Mutating a nanobody against a MerR family regulator

The starting design is a nanobody modelled against a helix and adjoining loop of a MerR family transcriptional regulator from Bacillales, possibly just one domain of that protein. Structures and outcomes alike are computed, with nothing measured in a lab.

Target: MTYHFEIGWCSMRYRLCELPELLEIPRTTIRNWLTIFHEFIPTVHQGKSVFYDQHAVSVLKRIRFLREHLYSHSTIKEILLEEGYETVVITSVI

Starting nanobody: QVQLVESGGGLVQPGRSLRLSCAASGYTSKGLFFAWYRQAPGKQRELVASIHKGKYTNYADSVKGRFTISRDNGKNTVYLQMNSLKPEDTAVYYCNVDESPYWGQGTQVTVSS

Predicted structure:
């Protein structure tokens, strides 16, 4: 877990291995969703490491909720667009 | 706080119809997602139907083709039209809005000869 510190707030970043416990979702399911929904799930690259921020966690939680309510992957993509989730721009940190 | 009031339940014979209503108020979200659930005696609460923005609907397999979820345009009222009712549809029916932790009292549906 990596913190980003600024005056008045703290931003958390997670590695893929931390997401299953945080989200209560099996790692294989998360991997599948990172592939299927890649355009909605931002990544932060630091060297060779990949991190996920609170926006990525929020998207994954929304996907879980919609899957629990029986929505197909294609319908979930439409819903995410309508709810204002942006398609991602890969952010690199050097 | 979210407040949910379910109504329209009753005792009916198999093959008949009922229309349930859910009035939702006090929620802090946009009210984009509504769902109906049911709980039969001795069972866990299960999803029946859901609707997102009045457009995207889903149904449990056991009710597809018999039940229809809908909502009034611009209103916080959601309906469940239940046709061709079967004894296995007997349960207390609950609605919920978005991911609210608050539940109403539900409405009893009993399908019996």
């Amino acid at each position: 877990m990596t913190y980003h510190f600024e005056i008045g707030w703290c931003s958390m970043r997670y590695r893929l291995c931390e997401l299953p416990e945080l989200l209560e979702i099996p790692r294989t399911t998360i991997r599948n969703w990172l592939t299927i929904f890649h355009e909605f799930i931002p990544t932060v690259h630091q060297g060779k490491s990949v991190f996920y921020d609170q926006h990525a966690v929020s998207v994954l939680k929304r996907i879980r909720f919609l899957r629990e309510h029986l929505y197909s992957h294609s319908t979930i993509k439409e819903i995410l667009l309508e709810e204002g989730y942006e398609t991602v721009v890969i952010t690199s940190v050097i | 706080q979210v407040q949910l009031v379910e109504s329209g339940g009753g005792l009916v014979q198999p093959g008949r119809s009922l229309r349930l209503s859910c009035a939702a108020s006090g929620y802090t979200s946009k009210g984009l997602f509504f769902a109906w659930y049911r709980q039969a005696p001795g069972k866990q609460r299960e999803l029946v139907a859901s609707i997102h923005k009045g457009k995207y609907t889903n149904y449990a397999d056991s009710v597809k083709g018999r039940f229809t979820i809908s909502r009034d345009n611009g209103k916080n009222t959601v309906y469940l039209q239940m046709n061709s009712l079967k004894p296995e549809d007997t349960a207390v029916y609950y609605c919920n809005v978005d991911e609210s932790p608050y539940w109403g009292q539900g409405t009893q549906v009993t399908v019996s000869s």

Numbering runs sequentially along each chain, not by an antibody scheme. The binder's CDR2 lies along the target's Leu70–Tyr71 loop and the helix bearing Thr75, Glu78, Ile79, Glu82 and Glu83. The binder's Phe33 rests against the target's Phe65, His69 and Tyr71, while its framework residues Tyr37 and Leu47 meet His69. Its CDR3 reaches the target's Arg62 and Phe65. Every mutation is in the binder, and each candidate is made from the current lead, initially this design.

1. How does S50D+D98N bind compared with the current lead? It is predicted to bind far more weakly. The binder's Ser50, in CDR2, hydrogen-bonds to the target's Tyr71, and its Asp98, in CDR3, grazes Phe65. The candidate has no reliable pose. Adding a charge beside Tyr71 or removing one from CDR3 could be responsible.

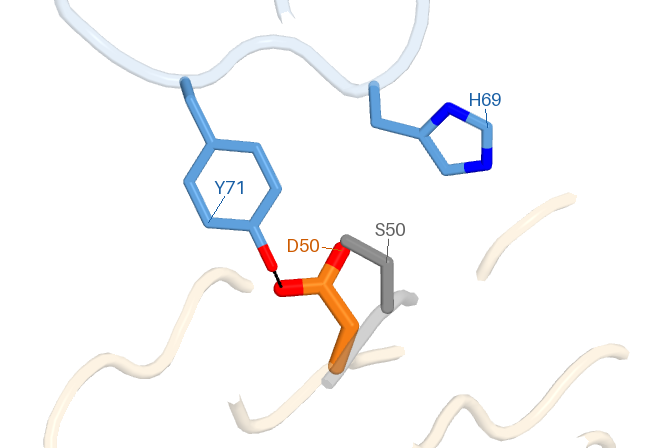
S50D near the target's His69 and Tyr71, with the old side chain gray, the new one orange and target residues blue. Each close-up shows one of several predicted models, with close polar atoms joined by dashes; a bond that most other predictions lack is treated as absent in the text.

2. What does F33T+Y56F do to recognition of the target? Predicted recognition suffers, and the pose becomes uncertain. The binder's Phe33, in CDR1, loses its ring beside the target's Phe65, His69 and Tyr71. Its Tyr56, in CDR2, hydrogen-bonds to the target's Glu78 and Glu82 and loses its hydroxyl. Either loss may matter.

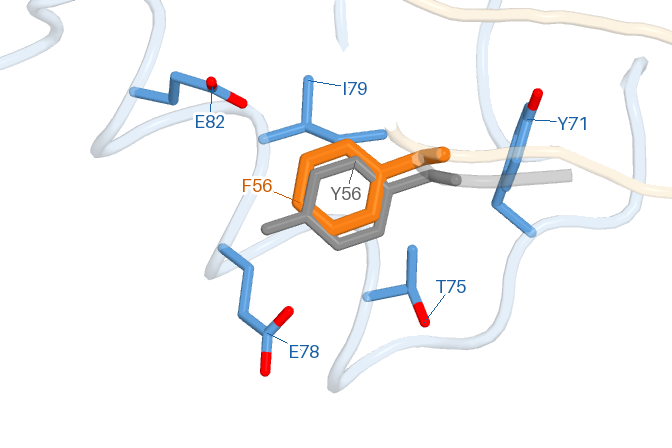
Y56F with the target's Tyr71, Thr75, Glu78, Ile79 and Glu82.

3. Does A35K+N58Q raise affinity, lower it or leave it alone? Predicted affinity drops sharply. The binder's Ala35, in CDR1, skims the target's His69, while its Asn58, in CDR2, lies against Leu70 and Tyr71 and bonds to the Leu70 backbone. No dependable pose emerges, perhaps because longer side chains crowd this stretch.

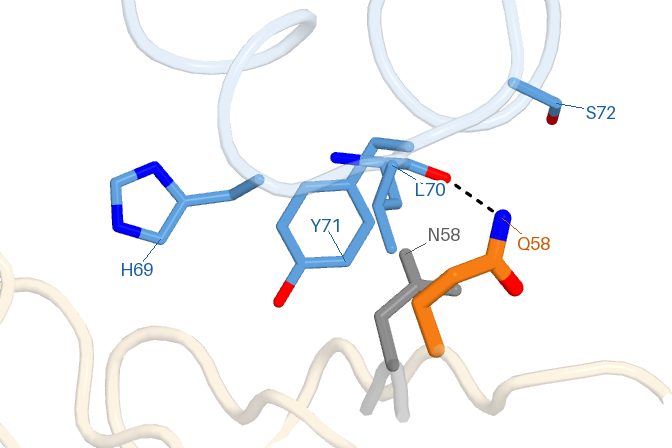
N58Q with the target's His69, Leu70, Tyr71 and Ser72.

4. Would N58A be preferred over the current lead? No, the two are expected to bind about equally. Alanine gives up the hydrogen bond to the target's Leu70 but still touches Leu70 and Tyr71. The binder's Ser50 gains a bond to the His69 backbone and packing on Tyr71, which may compensate.

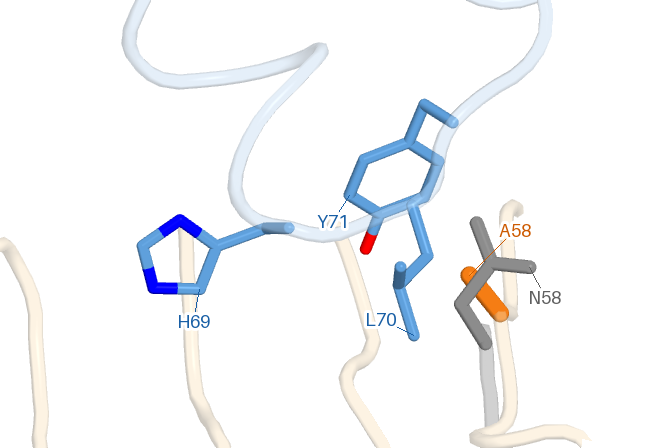
N58A with the target's His69, Leu70 and Tyr71.

5. How tightly does Y56H+E99F bind? It is modelled as weaker than the current lead, with no settled pose. Histidine is shorter than the binder's Tyr56, which spans the target's Thr75, Glu78, Ile79 and Glu82. Phenylalanine cannot make the salt bridge from the binder's Glu99, in CDR3, to the target's Arg62. Their effects cannot be separated.

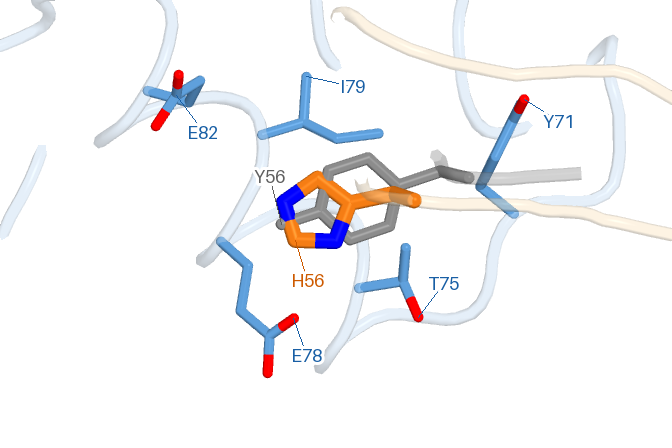
Y56H with the target's Tyr71, Thr75, Glu78, Ile79 and Glu82.

6. How does L32H+E99F affect recognition? It worsens in the prediction, leaving the pose in doubt. The binder's Leu32, in CDR1, only brushes the target's Glu83. Glu99 has more contact to lose, with Arg62 and Phe65, so it is the likelier cause, though unproven.

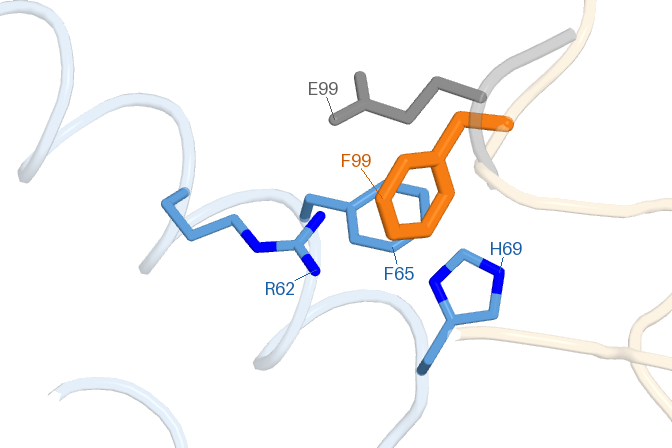
E99F laid onto the earlier design's pose, with the target's Arg62, Phe65 and His69.

7. Is D98W affinity-enhancing, affinity-reducing or neutral? The prediction is affinity-reducing. The binder's Asp98 hardly meets the target's Phe65, and tryptophan yields no trustworthy pose. A bulky, uncharged ring may be a poor neighbour for the target's Arg62.

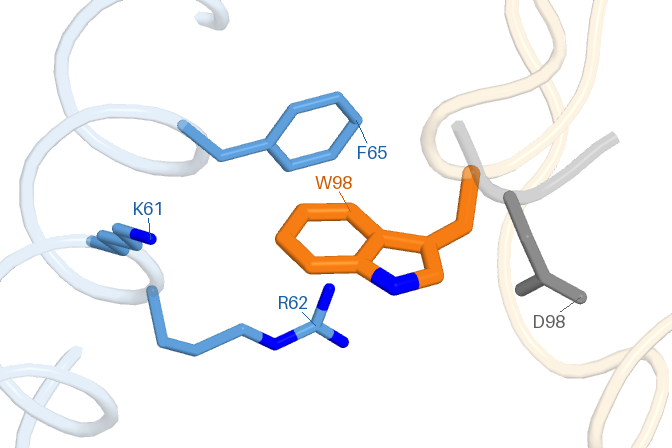
D98W with the target's Lys61, Arg62 and Phe65.

8. Would D98R be the better choice for engaging the target? No, the current lead is predicted to bind far better. The mutation reverses the charge of a binder residue that only grazes the target's Phe65. With no credible pose to inspect, repulsion from the target's Arg62 remains an inference.

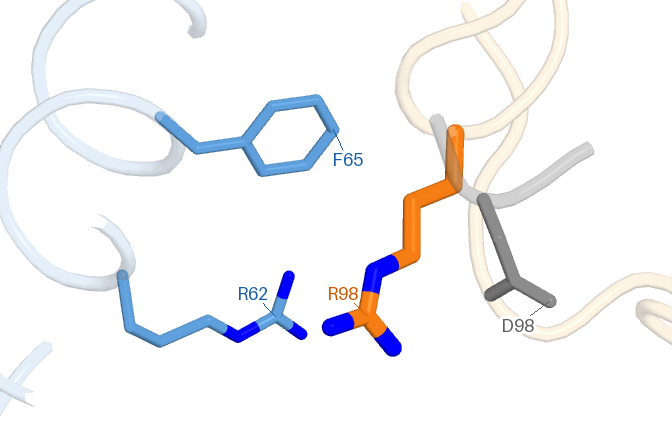
D98R with the target's Arg62 and Phe65.

9. How does E99Y compare with the current lead? Its computed binding is much weaker, and it finds no convincing pose. The binder's Glu99 pairs with the target's Arg62 and leans on Phe65. Losing the charge, adding a ring, or both could account for the drop.

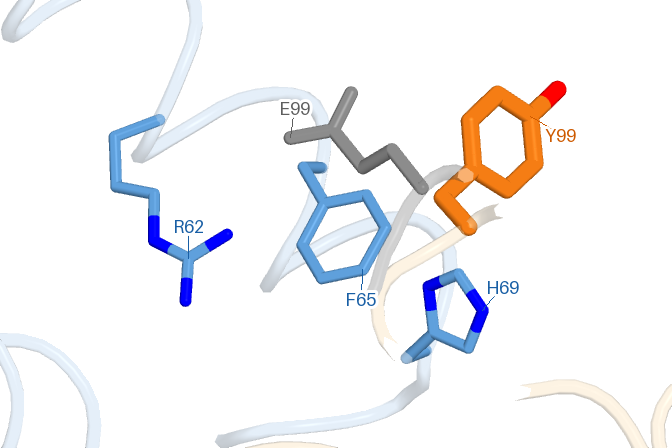
E99Y with the target's Arg62, Phe65 and His69.

10. What happens to recognition with S50G? It looks essentially unchanged in the prediction. Glycine loses the serine's hydrogen bond to the target's Tyr71 and scarcely touches that residue, while the binder's Asn58 gains a bond to the His69 backbone. The serine hydroxyl appears dispensable here.

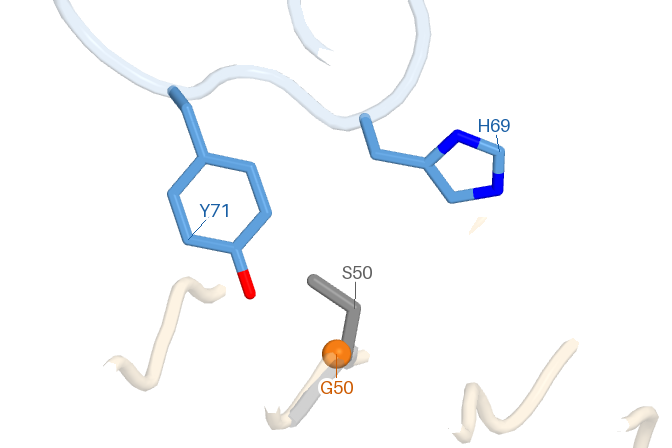
S50G with the target's His69 and Tyr71.

11. Which way, if any, does L32G+A35G move affinity? It is computed to be neutral. Light contacts with the target's Glu83 and His69 disappear, and the binder's His52 stops packing on Glu83. The binder's Asp98 gains a salt bridge to Arg62 but also nears the like-charged Glu83, so gains and losses may cancel.

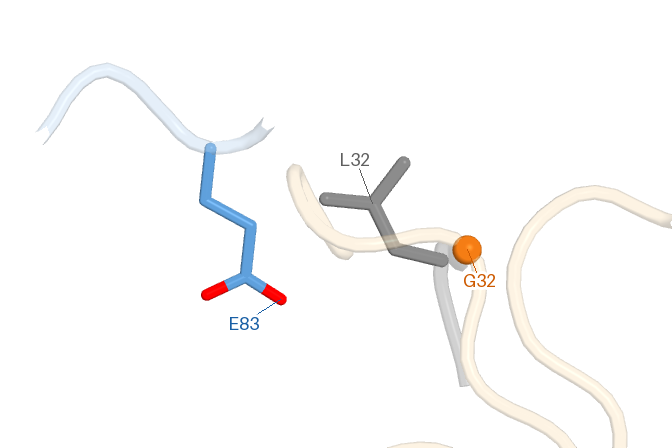
L32G with the target's Glu83.

12. Would A35N+K53H be preferred? No, the prediction favors the current lead. Asparagine adds bulk where the binder's Ala35 skims the target's His69. Histidine, usually uncharged, is a poor substitute for the binder's Lys53, in CDR2, which salt-bridges to Glu82. The pose is unresolved, and either mutation could be at fault.

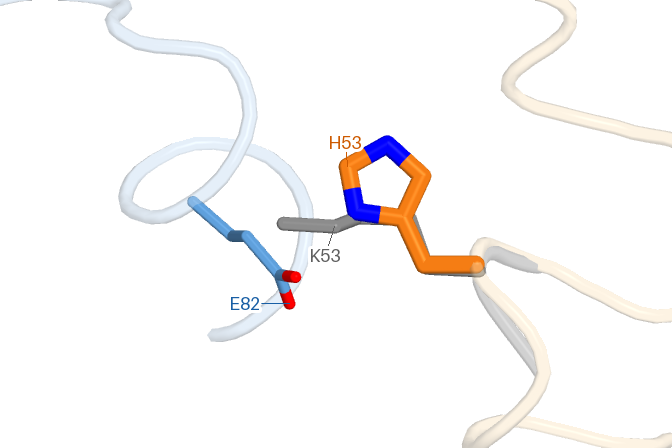
K53H with the target's Glu82.

13. How does D98E bind relative to the current lead? It is predicted to bind far more tightly and becomes the current lead. Where aspartate merely grazed the target's Phe65, glutamate forms a salt bridge with Arg62. Its extra methylene probably brings the charge within comfortable reach. In this pose the binder's Glu99 no longer pairs with Arg62, and its Lys53 only brushes Glu82.

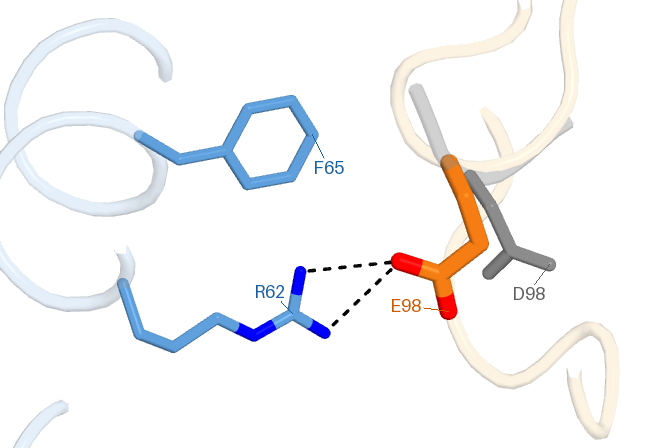
D98E with the target's Arg62 and Phe65.

14. What is the effect of K53A+E99Q on recognition? Modelled recognition declines. Alanine still brushes the target's Glu82, and glutamine rests on Phe65 as glutamate did, so the contacts do not explain it. The lost charges may have helped at longer range.

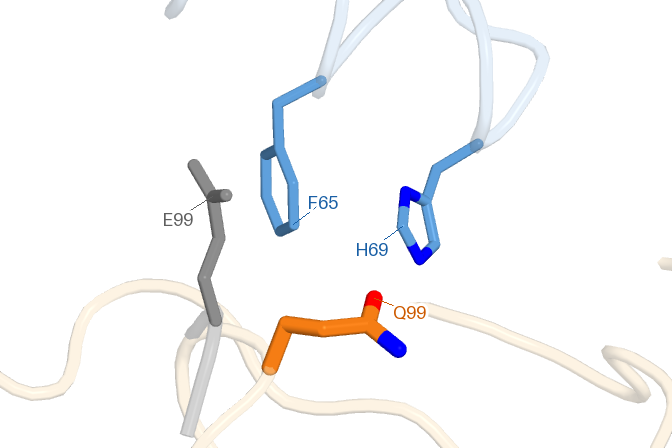
E99Q with the target's Phe65 and His69.

15. How should Y56L be classed for affinity? It is expected to reduce affinity. Leucine keeps the backbone bond to the target's Tyr71 and the contact with Ile79, but loses the other packing and the hydrogen bonds to Glu78 and Glu82. The binder's Glu98 also comes close to the like-charged Glu83. Tyrosine's broad ring and polar tip seem to suit this partly greasy, partly acidic helix.

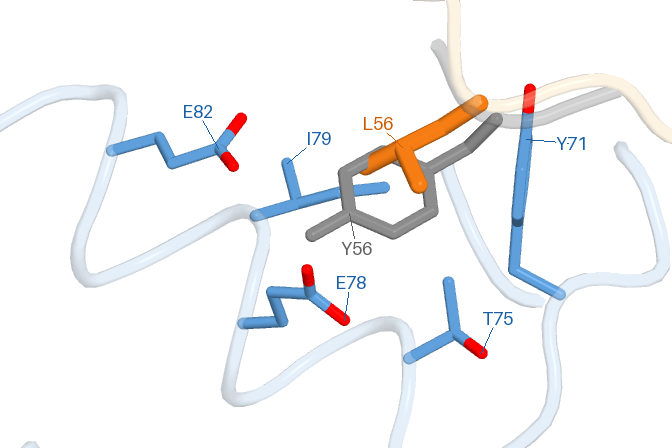
Y56L with the target's Tyr71, Thr75, Glu78, Ile79 and Glu82.

16. Would E99P be chosen over the current lead? No, its predicted binding is far poorer. Position 99 loses its hold on the target's Phe65, and the binder's Phe33 comes away from Leu66. Proline removes a charge and restricts the backbone, which may reshape CDR3.

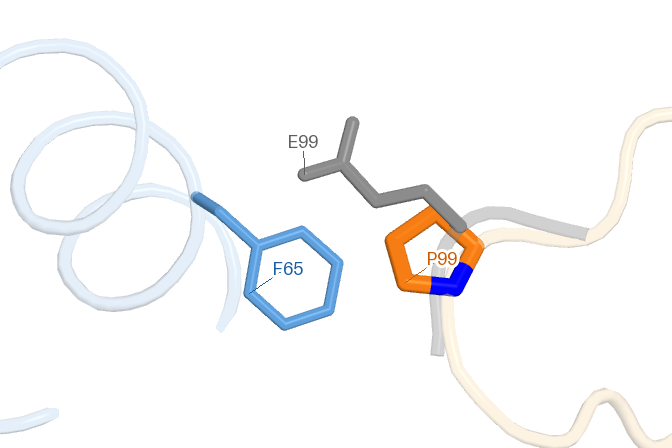
E99P with the target's Phe65.

17. How does F33I bind beside the current lead? About equally well, by prediction, so the lead stays. Isoleucine keeps contact with the target's Phe65 and Leu66 but leaves His69 and Tyr71. Perhaps in compensation, the binder's Ser50 packs on His69 and bonds to its backbone, and its His52 gains a backbone bond to Tyr71.

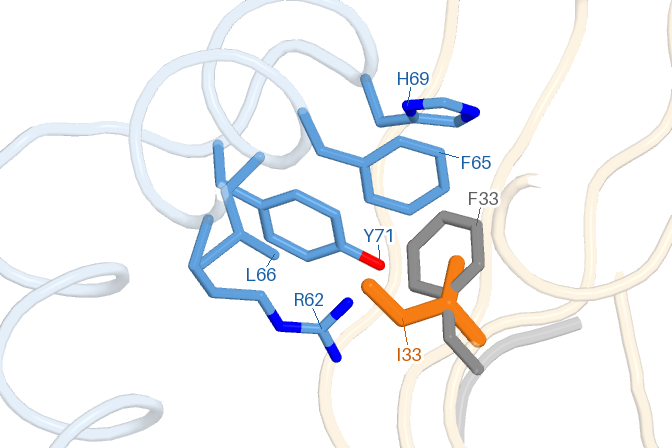
F33I with the target's Arg62, Phe65, Leu66, His69 and Tyr71.

18. What does I51R+E99F mean for recognition? Predicted recognition suffers badly, and no firm pose remains. The binder's Ile51, in CDR2, has only marginal contact with the target's Tyr71, while its Glu99 rests on Phe65. Arginine might disturb CDR2, but E99Y suggests that a ring at 99 could be costly by itself.

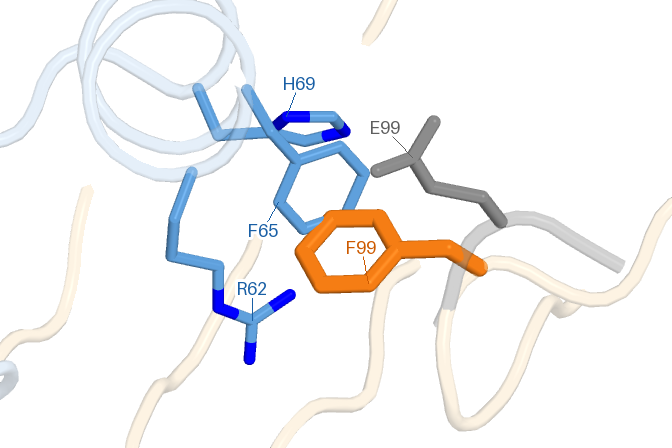
E99F laid onto the earlier design's pose, with the target's Arg62, Phe65 and His69.

19. Does F33L+N58A enhance affinity, reduce it or neither? It enhances predicted affinity and becomes the current lead. Leucine keeps the target's Phe65, His69 and Tyr71 but releases Leu66, and alanine stays against Leu70 and Tyr71. The binder's Ser50 gains packing on His69 and backbone-mediated bonds with His69 and Tyr71. Smaller side chains may let CDR2 settle closer. N58A alone was neutral on the starting design and F33L is never tried alone, so neither earns sole credit.

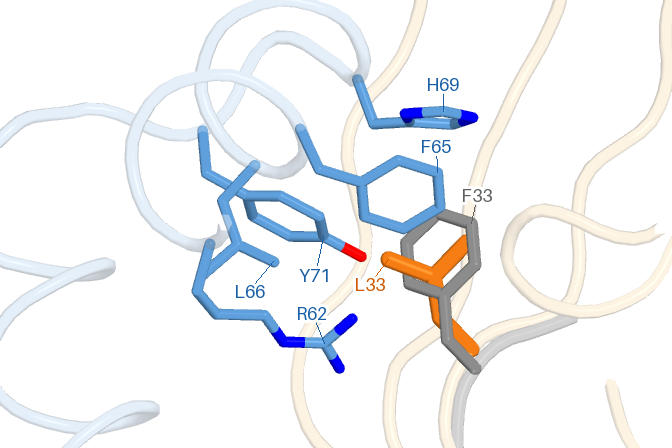
F33L with the target's Arg62, Phe65, Leu66, His69 and Tyr71.

The best design overall carries F33L+N58A+D98E. It has a confidently modelled interface and is predicted to bind far better than the start.

Final nanobody: QVQLVESGGGLVQPGRSLRLSCAASGYTSKGLLFAWYRQAPGKQRELVASIHKGKYTAYADSVKGRFTISRDNGKNTVYLQMNSLKPEDTAVYYCNVEESPYWGQGTQVTVSS

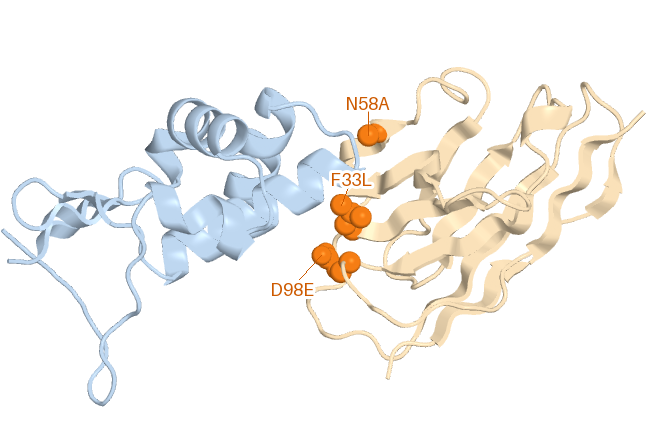
The final complex, with the target pale blue, the binder pale orange and side chains that differ from the start as orange spheres.

Against this target, the predictions favor glutamate at binder position 98, long enough to pair with the target's Arg62, and Glu99 kept against Phe65. They favor Tyr56 lying across the target's Thr75, Glu78 and Ile79, with the binder's His52 meeting Ile79 and Glu83. Position 33 suits a hydrophobic side chain, which need not be aromatic, beside the target's Phe65. Small residues at 50 and 58 fit the target's His69–Tyr71 stretch, where CDR2 makes backbone hydrogen bonds. The binder's Tyr37 and Leu47 also contact this stretch but are untested.

The predictions disfavor arginine or tryptophan at 98, tyrosine or proline at 99, and leucine at 56. Aspartate at 50, arginine at 51, larger residues at 35 or 58, phenylalanine at 99 and replacements for Lys53 also warrant caution, although they appear only in paired mutations.